# Nanobody variants against an Aquimarina DUF1801 protein

The target is a DUF1801 domain-containing protein from Aquimarina.

Target sequence: MNPVETYIFEQSENKQQILTFFHDLFVNQYGLTANIKWKIPTYYGKTWVTYLNPDKKKDGIHVCFVRGNELSEKHSILKAEGRKMVKSMYVDSLDKIPYEQFIDCIKEAITLDKTVKYKAPNSKK

Starting nanobody (the binder, numbered sequentially along its chain): QVQLQESGGGLVQPGGSLRLSCAASGFTDSIFLARWYRQAPGEEREFVAFIIIRSGTTNYADSVKGRFTISRDNGKNTLYLQMNSLKPEDTAVYFCVANARRYRPSWGQGTQVTVSS

Structure prediction before any mutation:
């Protein structure tokens, strides 16, 4: 199987369900291309948009937006946690995901990727 | 190991209603996510709706919100899509899709919905 399928299969059952949901959302609903980079699932449009980072201690997943600092500040579900660019939402259950707010985030992130050029001189990543 | 069979498609006038069914068989106890997609000729597949099996949480594409309802039968392995106020742009083959424990989803064969005068 492809590397992302293998990665998901090796996780705990709870993490598998969360990873599978977001993977299907990013790839099948929003047409992003999936890869494994830095030992985690990464998702691309024209550039790197989002990634899924399993927590080392907890049975949950950090859903991360690479250009989080360029997204609207009204997305209260996303936390910077001291990072300059990335913002993320922690998920430990499919039942707790604020889907409407998350869909707003991913739509904006994809629009950002398509319409606003990433400025390489300002990149910290 | 999960097999899906759609039914309930057909020809309907604008403003009409249809209810699609998707019967699941095989290892259905592990299904945790179910969805409807649609595809019109010459177009890419389009997300319609999903339901999280355990919580009943639903979500819809903007184009169908308020008109379509995804649901499932308790104790039966059947997924439904109630489609009201149908428009010509809803014409498509509709697919049910299920995820069970594994990354790869199971897809049905599709059922045709045609909305025409």
């Amino acid at each position: 199987m492809n590397p992302v399928e293998t990665y998901i299969f090796e996780q705990s059952e709870n993490k598998q369900q969360i990873l599978t949901f977001f993977h299907d959302l990013f790839v099948n609903q929003y047409g992003l291309t999936a890869n494994i980079k830095w030992k985690i699932p990464t998702y691309y449009g024209k550039t790197w948009v989002t990634y899924l980072n399993p927590d080392k201690k907890k049975d949950g997943i950090h859903v991360c937006f690479v250009r989080g600092n360029e997204l609207s500040e009204k997305h209260s579900i996303l936390k910077a946690e001291g990072r300059k660019m990335v913002k993320s939402m922690y998920v430990d259950s499919l039942d707790k995901i604020p889907y409407e707010q998350f869909i707003d985030c991913i739509k904006e992130a994809i629009t950002l990727d398509k319409t606003v050029k990433y400025k390489a001189p300002n990149s910290k990543k | 190991q999960v097999q899906l069979q759609e039914s309930g498609g057909g020809l309907v006038q604008p403003g009409g209603s249809l209810r699609l069914s998707c019967a699941a068989s095989g290892f259905t106890d592990s299904i945790f996510l179910a969805r409807w997609y649609r595809q019109a000729p010459g177009e890419e597949r389009e997300f319609v709706a999903f339901i999280i099996i355990r919580s009943g949480t639903t979500n819809y594409a903007d184009s169908v919100k308020g008109r379509f309802t995804i649901s499932r039968d308790n104790g039966k392995n059947t997924l439904y899509l109630q489609m009201n106020s149908l428009k010509p742009e809803d014409t498509a083959v509709y697919f049910c899709v299920a995820n069970a424990r594994r990354y790869r989803p199971s897809w049905g064969q599709g059922t045709q919905v045609t909305v025409s005068s």

All structures and binding outcomes here are computational predictions, and none has been measured.

## 1. Positions 32, 55 and 99

Mutating the binder from F to R at position 32, S to G at position 55 and N to R at position 99 is predicted to make binding far worse. In the starting design, F32 in CDR1 rests on the target's Q17, T20 and L94, S55 in CDR2 touches target D95, and N99 in CDR3 touches target T20. The variant has no reliable pose, so its contacts are unknown. Two long, positive side chains may be hard to fit around T20, but no mutation is tested alone. The starting design remains the incumbent.

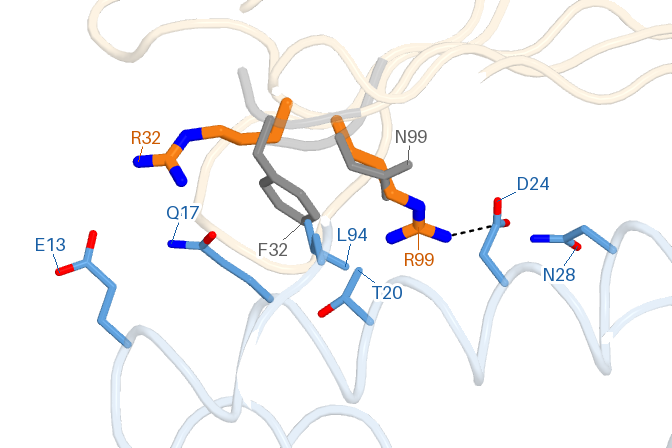
F to R at position 32 and N to R at position 99 near target Q17, T20 and L94, with old side chains gray, new ones orange and target residues blue. In every panel, a dashed line is a polar contact in that particular model; a bond that most other predictions lack is treated as absent in the text.

## 2. Positions 54, 99 and 102

With R to S at position 54, N to E at position 99 and R to Q at position 102, the variant ranks far worse. The incumbent's R54 in CDR2 forms a salt bridge with target D95, which serine cannot make. In CDR3, N99 and R102 lie against target T20 and F9, respectively. No dependable complex emerges to show which change matters, and all three are dropped.

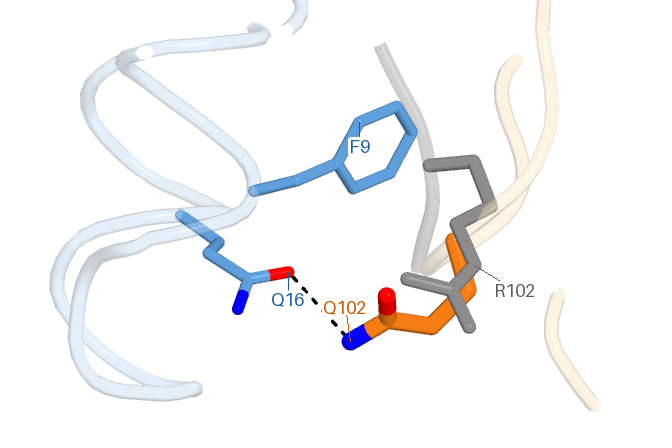
R to Q at position 102, with target F9 and Q16.

## 3. Position 103

Y to S at position 103 leaves computed binding about the same. This CDR3 tyrosine packs against the target's E5 and I8, whereas serine only grazes target F9 and Q16. Losing a whole ring at no clear cost suggests that its packing contributes little. The incumbent stays.

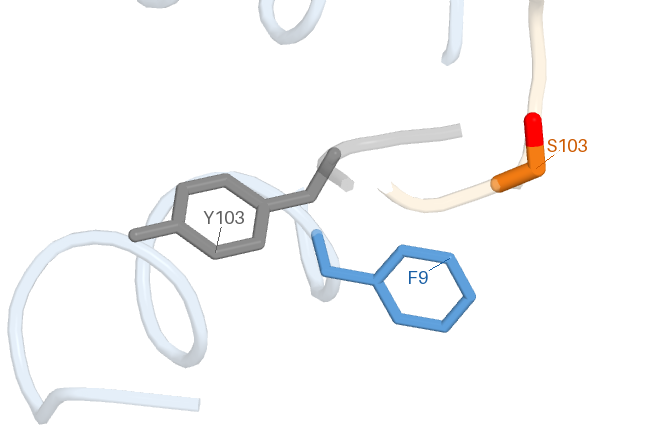
Y to S at position 103 beside target F9, with the old binder overlaid on the new pose.

## 4. Position 102

R to G at position 102 is predicted to bind worse. Arginine lies against target F9, while glycine makes only faint contact with target F9, E13 and Q16. The long side chain probably supplies useful surface here, and glycine may also loosen CDR3. R102 is retained.

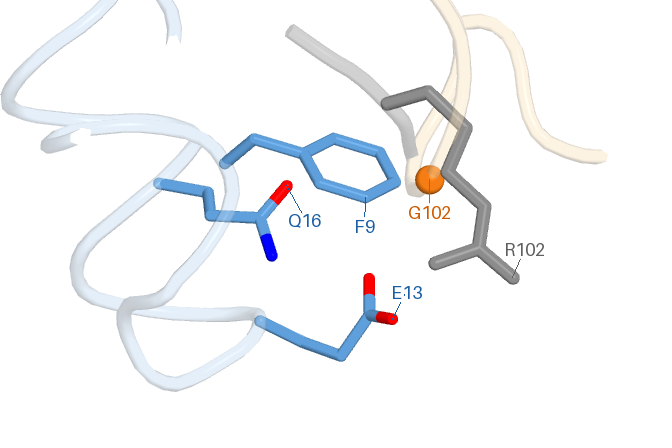
R to G at position 102 near target F9, E13 and Q16, with the old binder overlaid on the new pose.

## 5. Positions 50, 99 and 103

Computed binding goes up with F to Y at position 50, N to D at position 99 and Y to Q at position 103. In CDR2, Y50 keeps the old ring's contact with target F21 and also reaches target Y99. Binder D99, much the same shape as asparagine, stays against target T20. Q103 gives up the packing on target E5 and I8 and just brushes F9 and Q16.

The rest of CDR2 adjusts. Binder I52 leaves target F21 and Y99 for D95, T57 hydrogen-bonds to D95, and N59 settles against Y99, while S55 loses its packing on D95. Broader aromatic contact is a plausible source of the gain, though the mutations cannot be credited separately. All three enter the new incumbent.

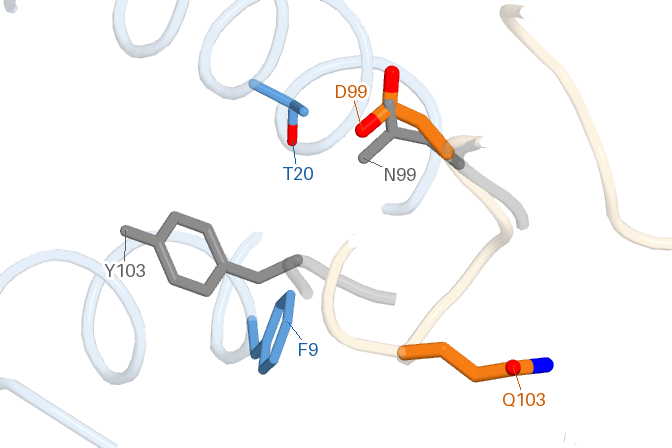
Y to Q at position 103 and N to D at position 99, with target F9 and T20 and the old binder overlaid on the new pose.

## 6. Positions 32, 52 and 59

The combination of F to M at position 32, I to L at position 52 and N to K at position 59 ranks far worse. In the incumbent, F32 covers target Q17, T20 and L94, I52 meets target L94 and D95, and N59 meets target Y99. The variant cannot be placed with confidence. Methionine and leucine stay hydrophobic but differ in shape, and lysine adds length and charge, so any of them could spoil the fit. None is kept.

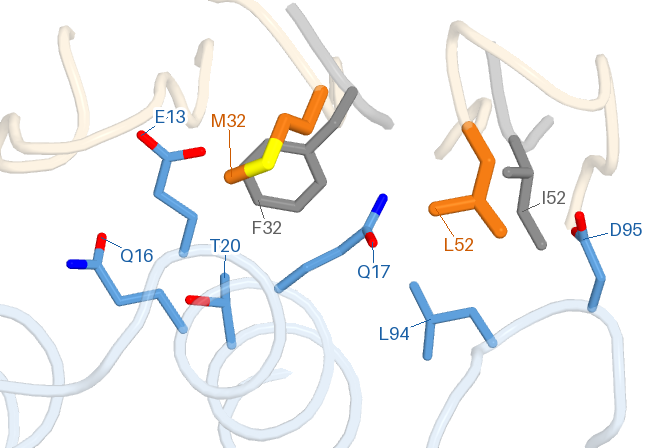
F to M at position 32 and I to L at position 52, near target Q17, T20, L94 and D95.

## 7. Positions 32, 35 and 104

F to H at position 32, R to H at position 35 and R to H at position 104 send computed binding sharply down. Besides the packing of F32, the incumbent has salt bridges from R35 in CDR1 to target D24 and from R104 in CDR3 to target E5, with R104 also touching target M1. Histidine is shorter than arginine and mostly neutral, so it is unlikely to preserve those pairings. With no trustworthy pose, that remains an inference. The incumbent holds.

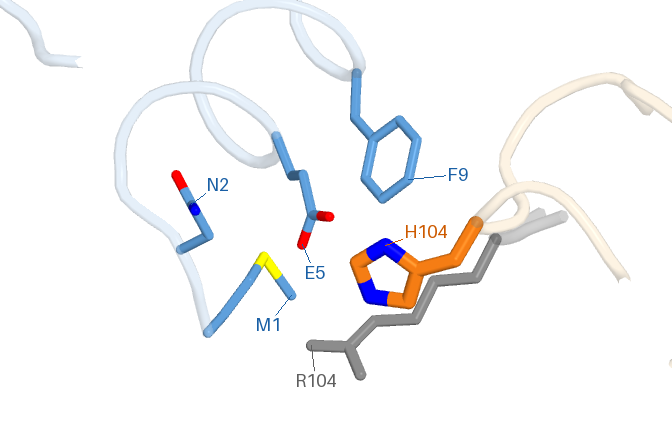
R to H at position 104, with target M1, N2, E5 and F9.

## 8. Position 55

On its own, S to F at position 55 is predicted to bind far worse. The incumbent's serine hydrogen-bonds to target D95. Phenylalanine still touches D95, but offers the carboxylate a bulky nonpolar ring in place of a donor. This site appears to suit a small polar side chain, and S55 stays.

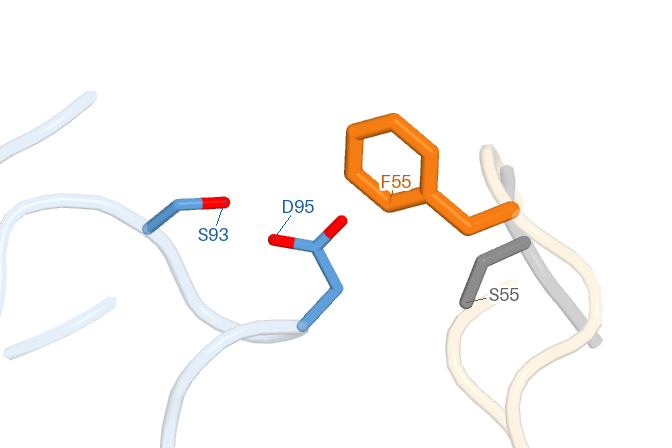
S to F at position 55, beside target S93 and D95.

## 9. Positions 32, 35 and 55

A variant with F to L at position 32, R to A at position 35 and S to D at position 55 ranks far worse. Leucine replaces the ring lying on target Q17, T20 and L94, and alanine cannot form the salt bridge to target D24. Aspartate puts a negative charge where serine bonded to the likewise negative target D95. Each is a plausible liability, but no credible pose is available to separate them. All are discarded.

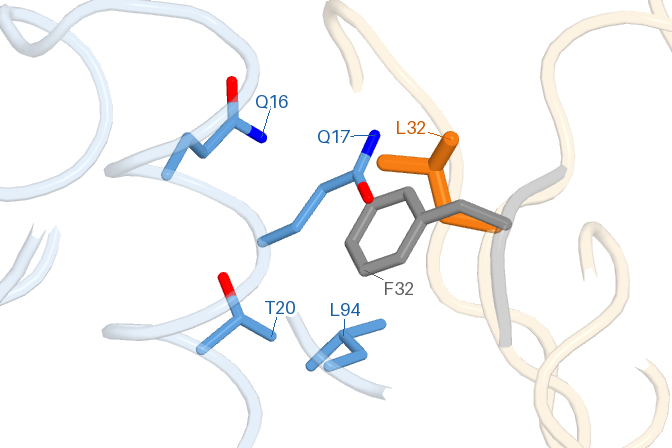
F to L at position 32 near target Q16, Q17, T20 and L94, with the variant overlaid on the earlier design's pose.

## 10. Positions 54 and 101

R to K at position 54 together with R to L at position 101 is predicted to bind better. Binder R54 no longer has a consistent target contact in the incumbent, and neither does K54. In CDR3, R101 forms a salt bridge with target E13. Leucine gives that up, but packs against both E13 and Q16.

The carbon portions of these polar helix residues may suit a compact hydrophobic partner. The contacts point to position 101, though the lysine's share is untested. Both mutations pass into the new incumbent.

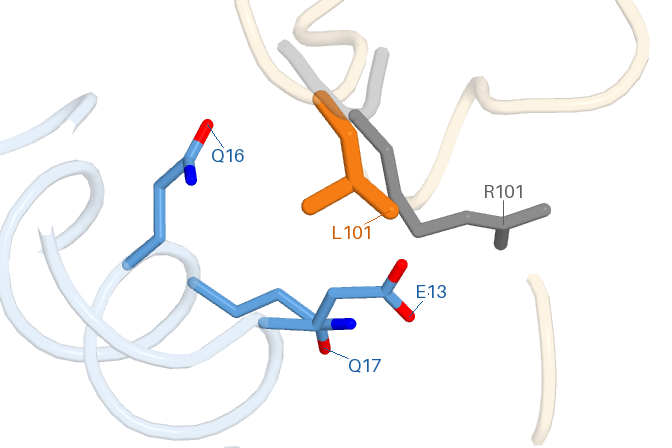
R to L at position 101, with target E13, Q16 and Q17.

## 11. Positions 35, 101 and 102

Computed binding falls steeply with R to W at position 35, L to I at position 101 and R to H at position 102. The incumbent pairs R35 with target D24, rests L101 on target E13 and Q16, and has a backbone hydrogen bond from R102 to Q16. The variant's placement is too uncertain to read. Tryptophan cannot replace the charge pairing, and the other changes may reshape CDR3. The incumbent is unchanged.

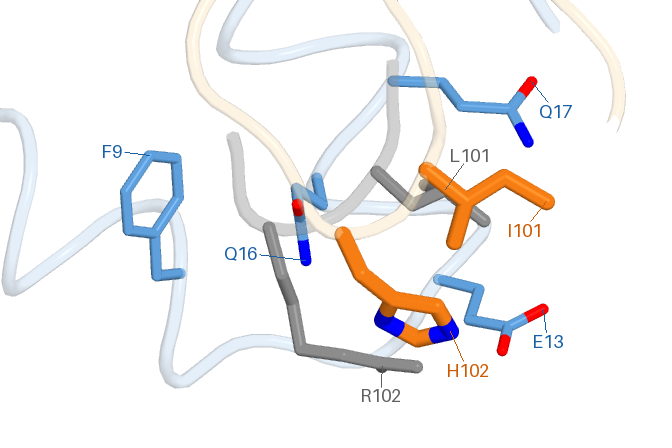
R to H at position 102 and L to I at position 101 near target F9, E13, Q16 and Q17, with the variant overlaid on the earlier design's pose.

## 12. Position 33

The single mutation L to Y at position 33 ranks better. In the incumbent, this CDR1 leucine only skims target F21. Tyrosine packs against F21 and D24 and hydrogen-bonds to D24, so it seems to suit a spot where an aromatic residue adjoins an acidic one. Elsewhere, binder L101 shifts from target Q16 to Q17, and I52 loses contact with target D95. This variant becomes the incumbent.

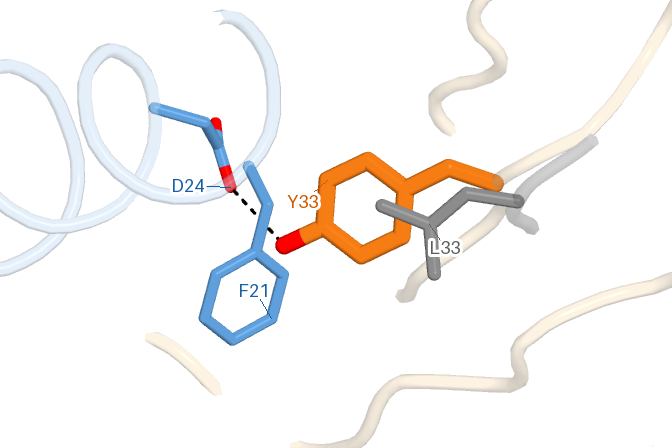
L to Y at position 33, with target F21 and D24.

## 13. Positions 33, 35 and 59

Y to F at position 33, R to N at position 35 and N to V at position 59 are together predicted to bind far worse. The first two remove the hydroxyl and the positive charge that engage target D24, while the third alters a side chain resting on target Y99. No reliable pose results. Weaker anchoring at D24 is a reasonable but unproven explanation, and the mutations are dropped.

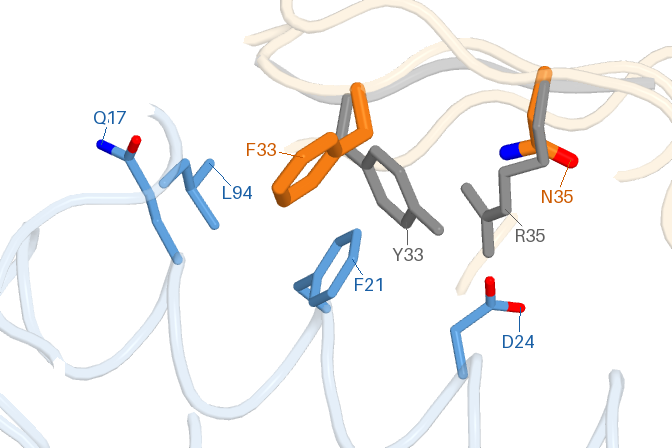
Y to F at position 33 and R to N at position 35 near target Q17, F21, D24 and L94, with the variant overlaid on the earlier design's pose.

## 14. Positions 50, 101 and 102

Computed binding goes down with Y to F at position 50, L to R at position 101 and R to G at position 102. F50 touches target F21 and Y99 just as tyrosine does, so that wider contact does not require the hydroxyl. R101 keeps the packing on target E13 and Q17 and restores the E13 salt bridge. The incumbent's R102 hydrogen-bonds to the backbone of target F9 and Q11, and through its own backbone to Q16. G102 loses these bonds and hardly reaches F9 and Q16.

Binder K54 gains a salt bridge to target D95, and I52 regains target F21. However, binder S55, N59 and K65 lose their links to target D95, Y99 and E100, respectively. The decline fits the earlier result for G102 alone, although the other mutations may contribute. The incumbent stands.

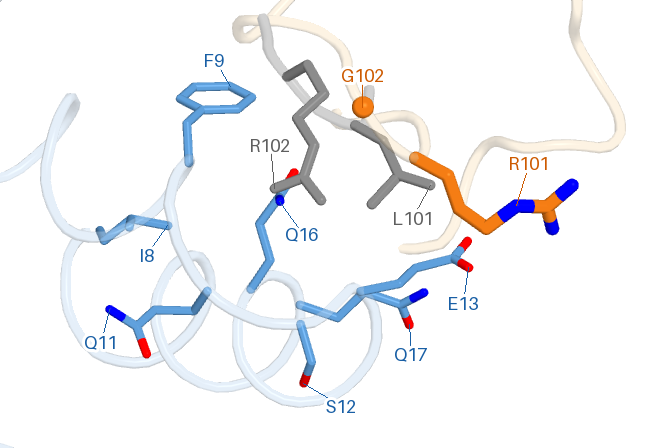
R to G at position 102 and L to R at position 101, near target F9, Q11, E13, Q16 and Q17.

## 15. Position 32

F to N at position 32 ranks far worse. The incumbent's phenylalanine spans target Q17 and T20, whereas the smaller, polar asparagine reaches only Q17. This isolated change suggests that the broad nonpolar ring matters, in keeping with the poor ranking of every combination that replaced it. F32 is kept.

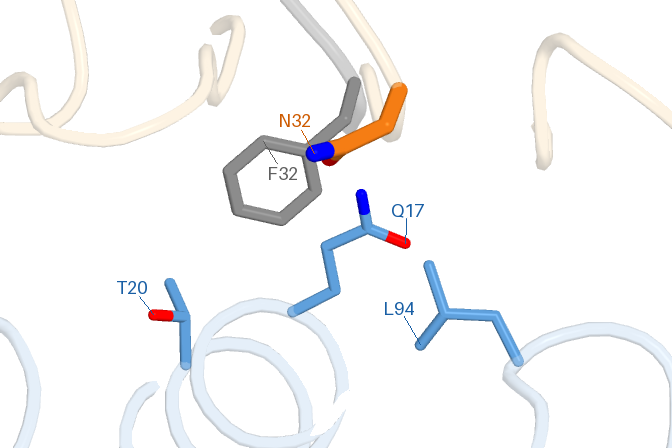
F to N at position 32, with target Q17, T20 and L94.

## The resulting design

The best design is variant 12, which has a confidently modelled interface and is predicted to bind far better than the start. It carries L to Y at position 33, F to Y at position 50, R to K at position 54, N to D at position 99, R to L at position 101 and Y to Q at position 103.

Final sequence: QVQLQESGGGLVQPGGSLRLSCAASGFTDSIFYARWYRQAPGEEREFVAYIIIKSGTTNYADSVKGRFTISRDNGKNTLYLQMNSLKPEDTAVYFCVADALRQRPSWGQGTQVTVSS

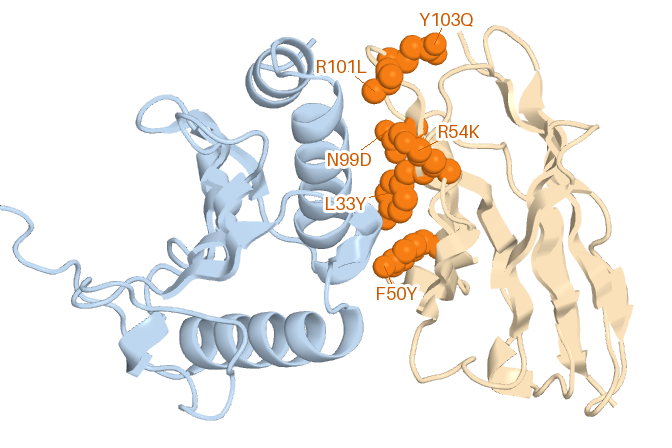
The whole final complex, with the target pale blue, the binder pale orange and side chains that differ from the start as orange spheres.

## What this target wants from a binder

The predictions favor aromatic side chains along the target's helical surface: binder F32 on Q17 and T20, Y33 on F21 with a hydrogen bond to D24, and a ring at position 50 across F21 and Y99. They also favor a small donor at position 55 for target D95, and arginine at position 102 for the backbone of target F9 and Q11. Single mutations support the choices at positions 32, 33, 55 and 102.

Evidence from combined mutations favors keeping binder R35 and R104 opposite target D24 and E5, a short side chain at position 99 against T20, and leucine at position 101 against E13 and Q17. Position 103 seems not to need a ring. The framework adds modelled contacts that no variant tests: binder Y37, R45 and F47 lie along target D24, N28 and Q29, while binder D62 and K65 pair with target K107 and E100.

The predictions argue against a small polar residue at position 32, a bulky nonpolar one at 55, glycine at 102 and, less directly, any loss of charge at 35. They also caution that an added salt bridge does not by itself make a design rank better.